Engineer: What is the target?

Analyst: The ascorbate-specific EIIA component of a bacterial phosphotransferase system. The site combines a largely hydrophobic helical surface, edged by acidic residues, with neighboring loops.

Engineer: The target sequence is: MLKEFVKSNHYKFAEEASDWEEAIRMSCECLEADGTVEANYKADIIECVKKYGPYIVIMPNVAMPHSQECAKGVHKTAIAFMKLKKPVSFEPGNAQMDARLFFTLASCNPDQHLANMTRLSELLMNEEVVAALLEAETPEDLIKIQENYIEG

The starting design, a 64-residue minibinder, is: SYKDYIKKLIDRFAKPMYEKVKKEFEEAMKKAKSEEEKKKVEKKFKYQMRVLKRIVYLLYIEVQ

In silico complex, binder last:
Amino acid sequence: MLKEFVKSNHYKFAEEASDWEEAIRMSCECLEADGTVEANYKADIIECVKKYGPYIVIMPNVAMPHSQECAKGVHKTAIAFMKLKKPVSFEPGNAQMDARLFFTLASCNPDQHLANMTRLSELLMNEEVVAALLEAETPEDLIKIQENYIEG
Amino acid sequence: SYKDYIKKLIDRFAKPMYEKVKKEFEEAMKKAKSEEEKKKVEKKFKYQMRVLKRIVYLLYIEVQ
């Protein structure tokens, strides 16, 4: 999974985001750049977070931005990775809802989406991988993490 | 139908993943020889279950 982010250019490393809405827009940039999603997709995600609360924050430091299954403007099933050096707050006064790792999901094929969710879940269930991702600064770091903690 | 879609998500994702995590926990608990080792196995299990429960919740929101 991590090597696939590098190969597809579905990654971003940044210092910070001004707020959680900007973080979501930033996390979608690489998917917009290659036509995986249209520009409206990031707005659909933001509306979902406003409607349902910050359900996309699954654990401290980790968010999984995505919209509902019937979202318009998704042309391929993919995951994008973003890492922020500084945390973004999704709920003021609650650091447990801060995020630095973003796994942005796009789906137009249910079987591929389910396979991606399975692979992502296995990745996130590995505390050593998550800790290493929080220290990653380059796409080469993603390759090393996969080799050291997943393949090796 | 909507109910069929949710059932497929649960059957194809949540159940196999919960079963995998539970099996790994049970095997690790059998191998643990000290209280320190047992606490470490339990902490890992709690973490894995938290991740899975949150992702299942995301799938629920996704189909709303």
């Amino acid at each position: 999974m991590l090597k696939e982010f590098v190969k597809s250019n579905h990654y971003k490393f940044a210092e910070e985001a001004s707020d959680w809405e900007e973080a979501i827009r930033m996390s979608c940039e690489c998917l917009e750049a290659d036509g995986t999603v249209e520009a409206n997709y990031k707005a659909d995600i933001i509306e979902c977070v406003k409607k349902y609360g910050p359900y996309i924050v699954i654990m401290p430091n980790v968010a999984m931005p995505h919209s509902q299954e019937c979202a318009k403007g998704v042309h391929k099933t993919a995951i994008a990775f973003m890492k922020l050096k500084k945390p973004v707050s999704f709920e003021p006064g609650n650091a447990q809802m801060d995020a630095r790792l973003f796994f942005t999901l796009a789906s137009c094929n249910p079987d591929q989406h389910l396979a991606n969710m399975t692979r992502l879940s296995e990745l996130l269930m590995n505390e050593e991988v998550v800790a290493a991702l929080l220290e990653a600064e380059t796409p080469e770091d993603l390759i090393k993490i996969q080799e050291n903690y997943i393949e090796g | 139908s909507y109910k069929d879609y949710i059932k497929k998500l649960i059957d194809r994702f949540a159940k196999p993943m919960y079963e995998k995590v539970k099996k790994e926990f049970e095997e690790a608990m059998k191998k643990a020889k000290s209280e320190e080792e047992k606490k470490k196995v339990e902490k890992k299990f709690k973490y894995q279950m938290r991740v899975l429960k949150r992702i299942v919740y995301l799938l629920y929101i996704e189909v709303q």

Analyst: Every structure and outcome here is computed, not measured. Each mutant is compared with the incumbent, the best design so far.

Engineer: Does Y47H with Q64D retain, exceed or fall short of the starting design's binding?

Analyst: It is predicted to fall short. In the binder's second helix, histidine keeps tyrosine's contacts with target M59, L124, M125 and E127. Binder position 64 hardly touches the target either way, but nearby I61 loses target Y52, and binder E62 loses target Q68 and E69. Neither substitution can be blamed alone.

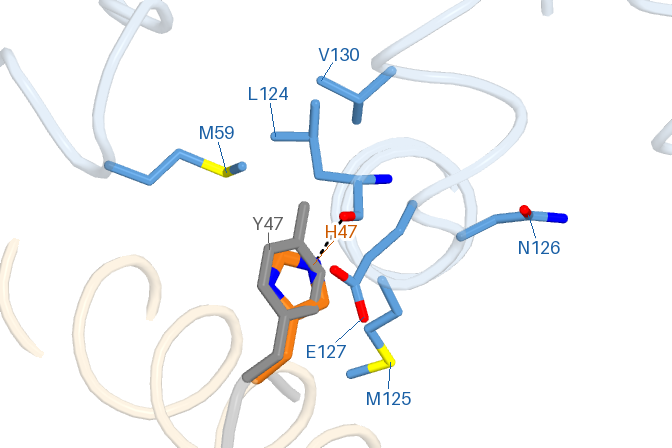
Y47H near target M59, L124, M125 and E127, with the old side chain gray, the new one orange and target residues blue. These views use one predicted model apiece and draw its polar contacts as dashes; a bond that most other predictions lack is treated as absent in the text.

Engineer: Can I order F13L with Y47N without losing binding?

Analyst: No, predicted binding drops. Leucine in the first helix no longer reaches target S121. Asparagine only grazes target E127, giving up tyrosine's packing on the methionines and its hydrogen bond to the L124 backbone. The smaller side chains probably cover this surface less well.

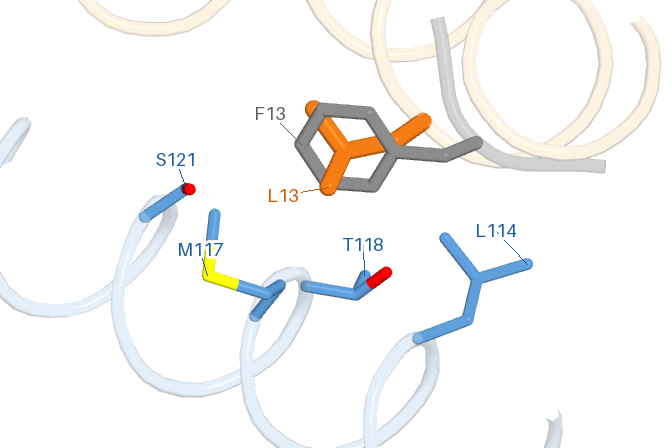
F13L beside target L114, M117, T118 and S121.

Engineer: After D4E, is binding tighter or weaker?

Analyst: Apparently neither, in the model. Both acids sit early in the first helix without a lasting target contact, so the extra length has little to act on.

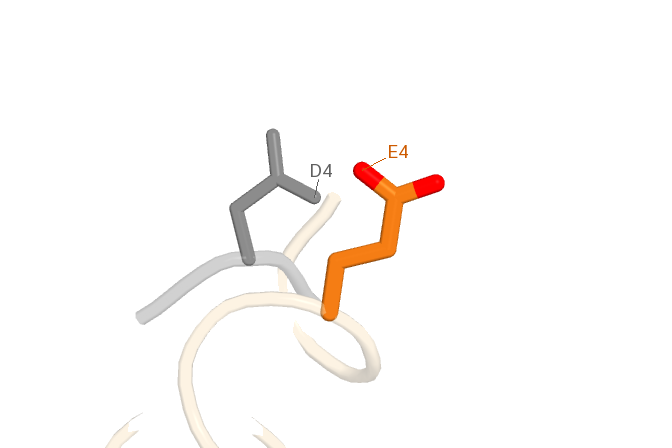
D4E, with the old binder laid onto the new pose and no target residue close enough to draw.

Engineer: How does E62A compare with the incumbent?

Analyst: It exceeds it in predicted binding and becomes the incumbent. At the end of the second helix, glutamate packs against target H66 and Q68 and hydrogen-bonds to H113. Alanine keeps only the backbone hydrogen bond to target E69. The lost contacts don't explain a gain, but a long, charged side chain may be costly to accommodate against this loop.

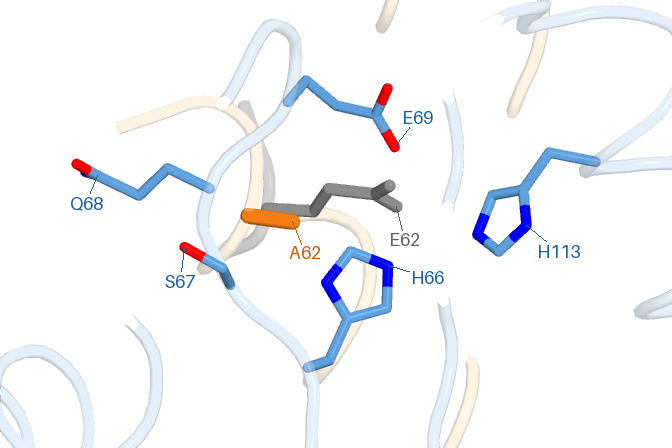
E62A beside target H66, Q68, E69 and H113.

Engineer: Is F13M with A62V safe to order?

Analyst: Yes, predicted binding holds steady, though the incumbent stays. Methionine keeps target M117 and trades T118 and S121 for L114. Valine adds packing on target Y55 and H66 through Q68, while binder R12 loses its salt bridge to target D111. Gains and losses may cancel.

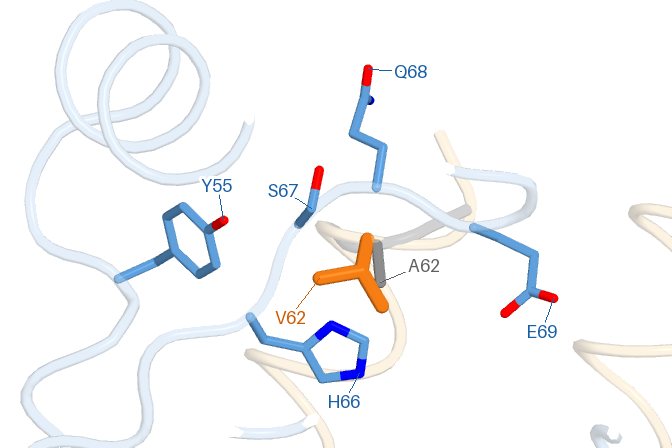
A62V beside target Y55 and H66 through E69.

Engineer: Does I10M make the binder hold more or less tightly?

Analyst: Predicted binding looks unchanged. Isoleucine in the first helix only brushes target L114, and methionine makes no persistent contact, so the position seems peripheral.

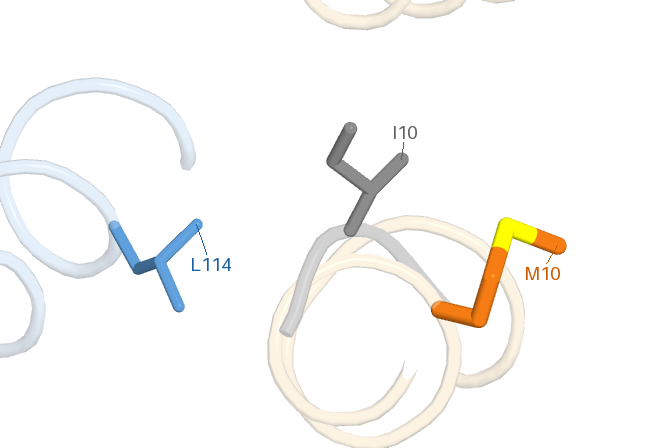
I10M near target L114.

Engineer: Where does R54Y stand against the incumbent?

Analyst: Far short of it in predicted binding. From the second helix, arginine hydrogen-bonds to the backbone of target V57 and packs on I58. Tyrosine keeps only the packing, while binder I55 loses target I58 and binder I61 loses target Y52 and Y55. Arginine's flexible reach and hydrogen-bond donors suit an exposed backbone, and probably anchor the helix to this loop.

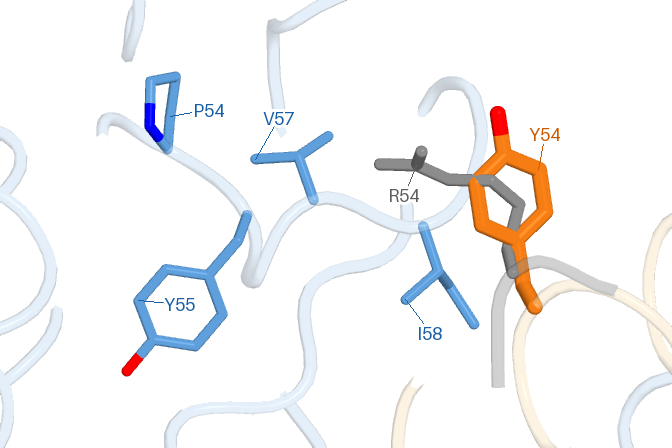
R54Y beside target P54, Y55, V57 and I58.

Engineer: Can I order M49V with L58S and keep binding?

Analyst: Yes, binding is predicted to improve, and this mutant becomes the incumbent. Both positions lie in the second helix, but 49 has no regular target contact before or after. Leucine 58 packs on target Y55, M64 and H66, whereas serine hydrogen-bonds to the Y55 backbone and, through its own backbone, to H66. A small polar residue may let the helix nestle against the loops, although the pairing leaves the credit uncertain.

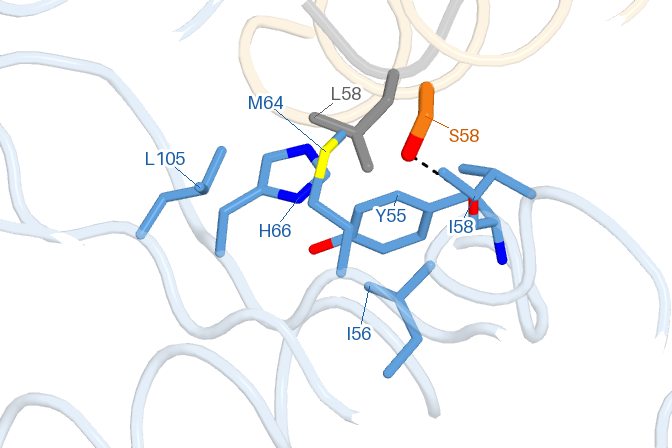
L58S among target Y55, I58, M64 and H66.

Engineer: Does S34G strengthen or weaken binding?

Analyst: Neither, by the prediction. The position lies in the loop joining the binder's helices, and neither residue engages the target.

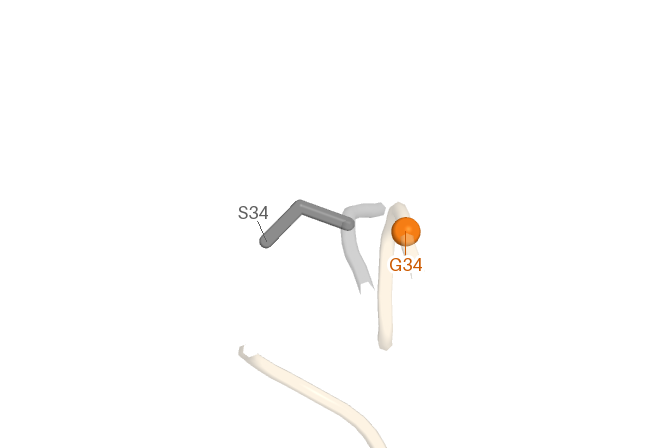
S34G, with no target residue close enough to draw.

Engineer: Does S58T with A62R match, beat or trail the incumbent?

Analyst: It trails in predicted binding. Threonine keeps serine's hydrogen bonds and adds packing on target Y55, I58 and H66. Arginine gives up alanine's contact with target Y55, lies along H66 through Q68 and bonds to the S67 backbone. However, binder L59, V63 and Q64 lose their packing on target M64, Q68 and Y52, respectively. The added bulk may unseat the helix end.

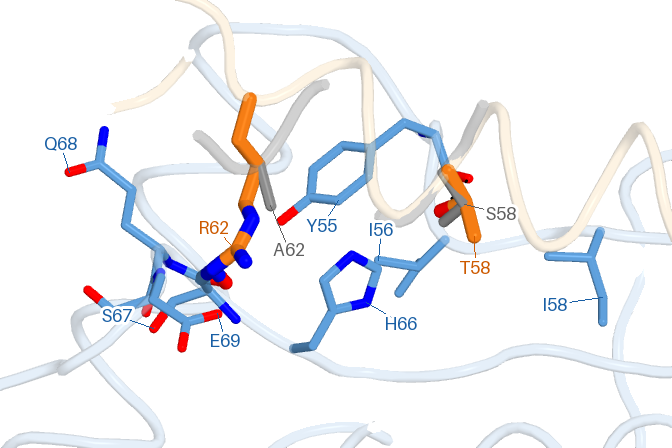
S58T and A62R beside target Y55, I58 and H66 through E69.

Engineer: Could I order R12K with F13Y without sacrificing binding?

Analyst: Yes, binding is expected to hold level. In the first helix, lysine keeps target L114 but loses the D111 salt bridge, which binder K8 takes up. Tyrosine preserves the ring's packing on target M117, T118 and S121 and adds a hydrogen bond to S121, with no net gain for the pair.

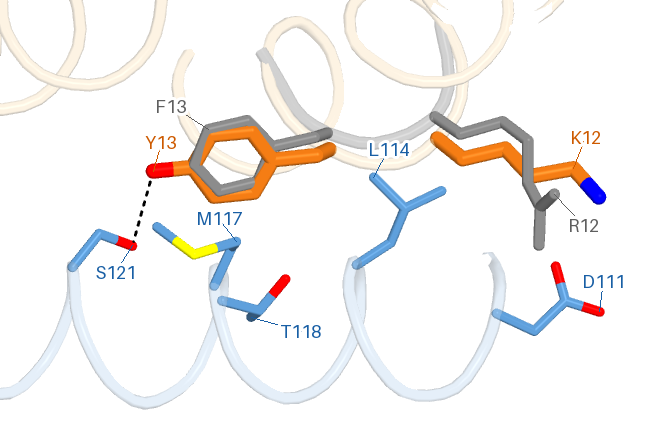
F13Y and R12K beside target D111, L114, M117, T118 and S121.

Engineer: After K33G, is the grip stronger or weaker?

Analyst: It looks the same in the model. This is the binder's connecting loop again, where neither lysine nor glycine has a settled target contact.

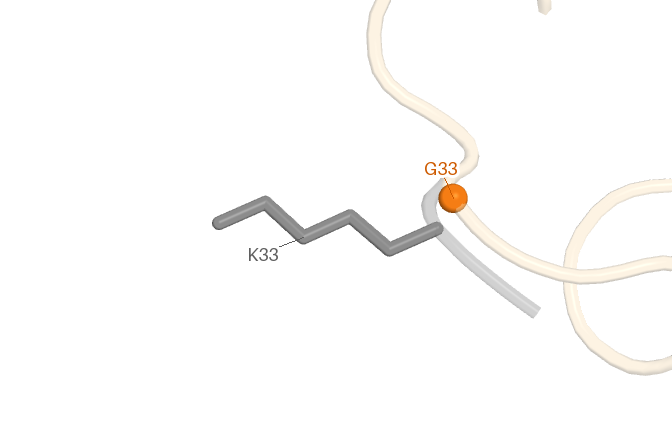
K33G, with no target residue near enough to show.

Engineer: How does P16S measure up?

Analyst: It retains the incumbent's predicted binding. Serine should suit the first helix better than proline, but neither makes a stable target contact. Binder Y5, R12 and M17 shed some packing and L9 gains target P110, with no evident net effect.

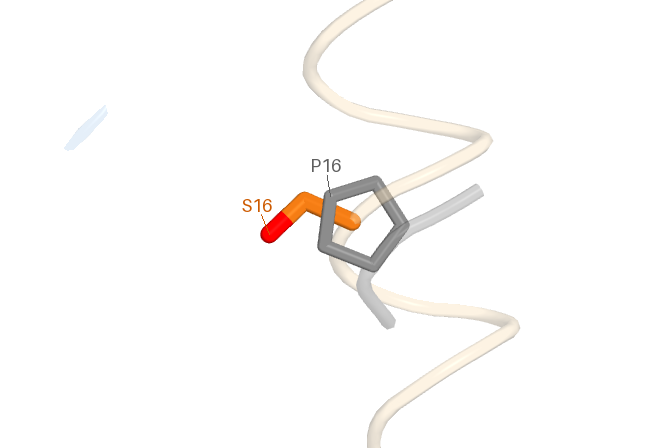
P16S, with no target residue within drawing range.

Engineer: Can I order F13I with Q48Y and expect binding to hold?

Analyst: No, predicted binding falls sharply. Isoleucine keeps target M117 but exchanges T118 and S121 for L114. In the second helix, tyrosine 48 keeps glutamine's packing on target M125 and adds a bond to its backbone, yet binder Y47 loses target M59, M125 and the L124 hydrogen bond. Methionine 13 makes the same exchange in a tolerated mutant, so displacement of Y47 is a plausible cause, though unproven.

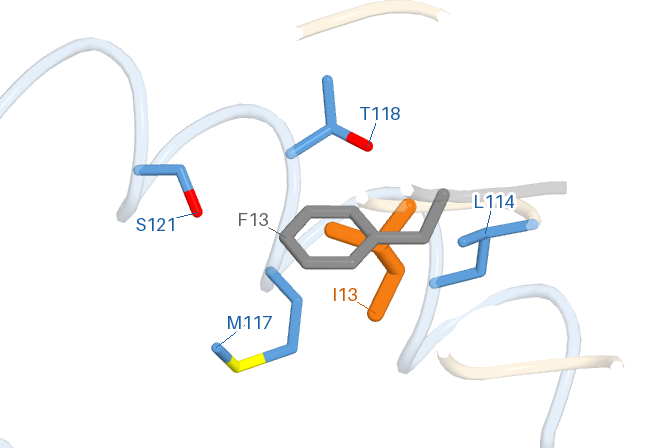
F13I beside target L114, M117, T118 and S121.

Engineer: With M17I and S58Q, is binding tighter or looser?

Analyst: Much looser, the model suggests. In the first helix, isoleucine keeps target M125 and swaps E122 for T118. Glutamine retains the bond to the target Y55 backbone and packs on Y55, I58 and M64, but the H66 bond disappears. Binder L59 loses target M64, and binder A62 loses target Y55 and S67. Crowding at 58 is plausible, but M17I may contribute.

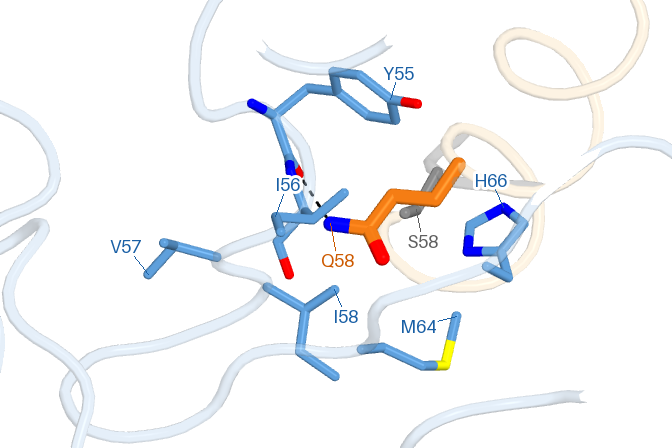
S58Q among target Y55, I58, M64 and H66.

Engineer: Does I61Y equal, surpass or fall below the incumbent?

Analyst: It falls below in predicted binding. Late in the second helix, both residues pack on target Y52 and Y55. With tyrosine, binder A62 moves from target Y55 and S67 toward Y52 and Q68, and binder Y5 loses target E69. The larger ring may shift the helix into a poorer fit, despite new backbone bonds to target Q68.

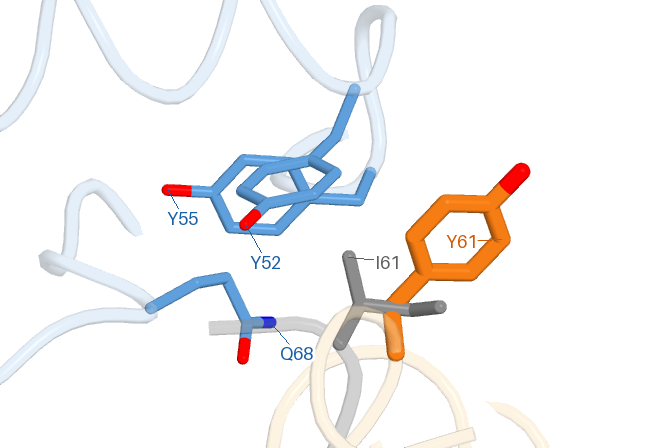
I61Y beside target Y52, Y55 and Q68.

Engineer: Is S58V with L59K safe to order?

Analyst: No, binding is expected to drop. Valine packs on target Y55, I58, M64 and H66 but loses serine's hydrogen bonds. Next door, lysine keeps target M117, gains a salt bridge to E69 and a hydrogen bond to H113, and gives up leucine's packing on M64. The new polar contacts apparently don't repay the losses.

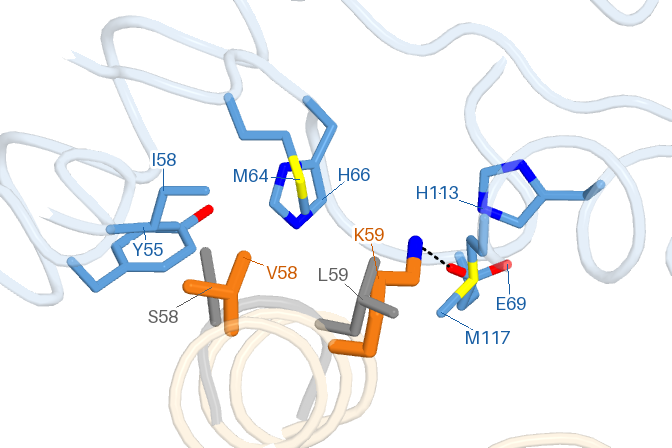
S58V and L59K among target Y55, M64, H66, E69, H113 and M117.

Engineer: After Y5H with I61V, does binding rise or fall?

Analyst: Neither, as modelled. Histidine in the first helix still rests on target E69, and valine still packs on target Y52 and Y55, although binder Q64 loses its backbone bond to Y52. The smaller residues seem sufficient for the same packing.

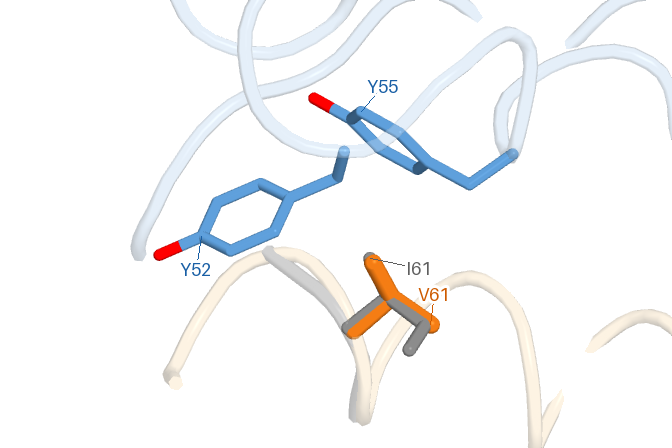
I61V beside target Y52 and Y55.

Engineer: Which design is best overall?

Analyst: The one carrying M49V, L58S and E62A, which is predicted to bind far better than the start, with a confidently modelled interface.

Its sequence is: SYKDYIKKLIDRFAKPMYEKVKKEFEEAMKKAKSEEEKKKVEKKFKYQVRVLKRIVYSLYIAVQ

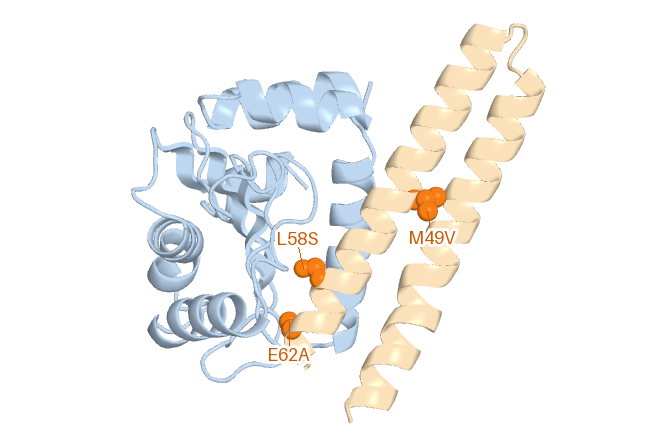
The final complex, with the target pale blue, the binder pale orange and side chains that differ from the start as orange spheres.

Engineer: What does this target want from a binder?

Analyst: The predictions favor hydrophobic coverage of its helical surface. Binder F13, or tyrosine there, covers target M117, T118 and S121. Binder M17, V21, V51 and L52 gather around target M125, while binder Y47 packs there and bonds to the target L124 backbone. At the rim, binder R12 and K20 pair with target D111 and E122, although the R12 bridge appears replaceable.

Along the target's loops, the predictions favor backbone hydrogen bonds and compact side chains. On the binder, that means arginine at 54, serine at 58, isoleucine or valine at 61 and alanine at 62, with I55 and L59 packing on target M64.

They argue against tyrosine at binder 54 or 61 and glutamate at 62. Replacing S58, putting arginine at 62, and shrinking or crowding Y47 also look unfavorable, though that evidence comes from paired substitutions. Extra contacts alone are a poor guide, and the isolated substitutions at the edge of the interface or away from it leave predicted binding about the same.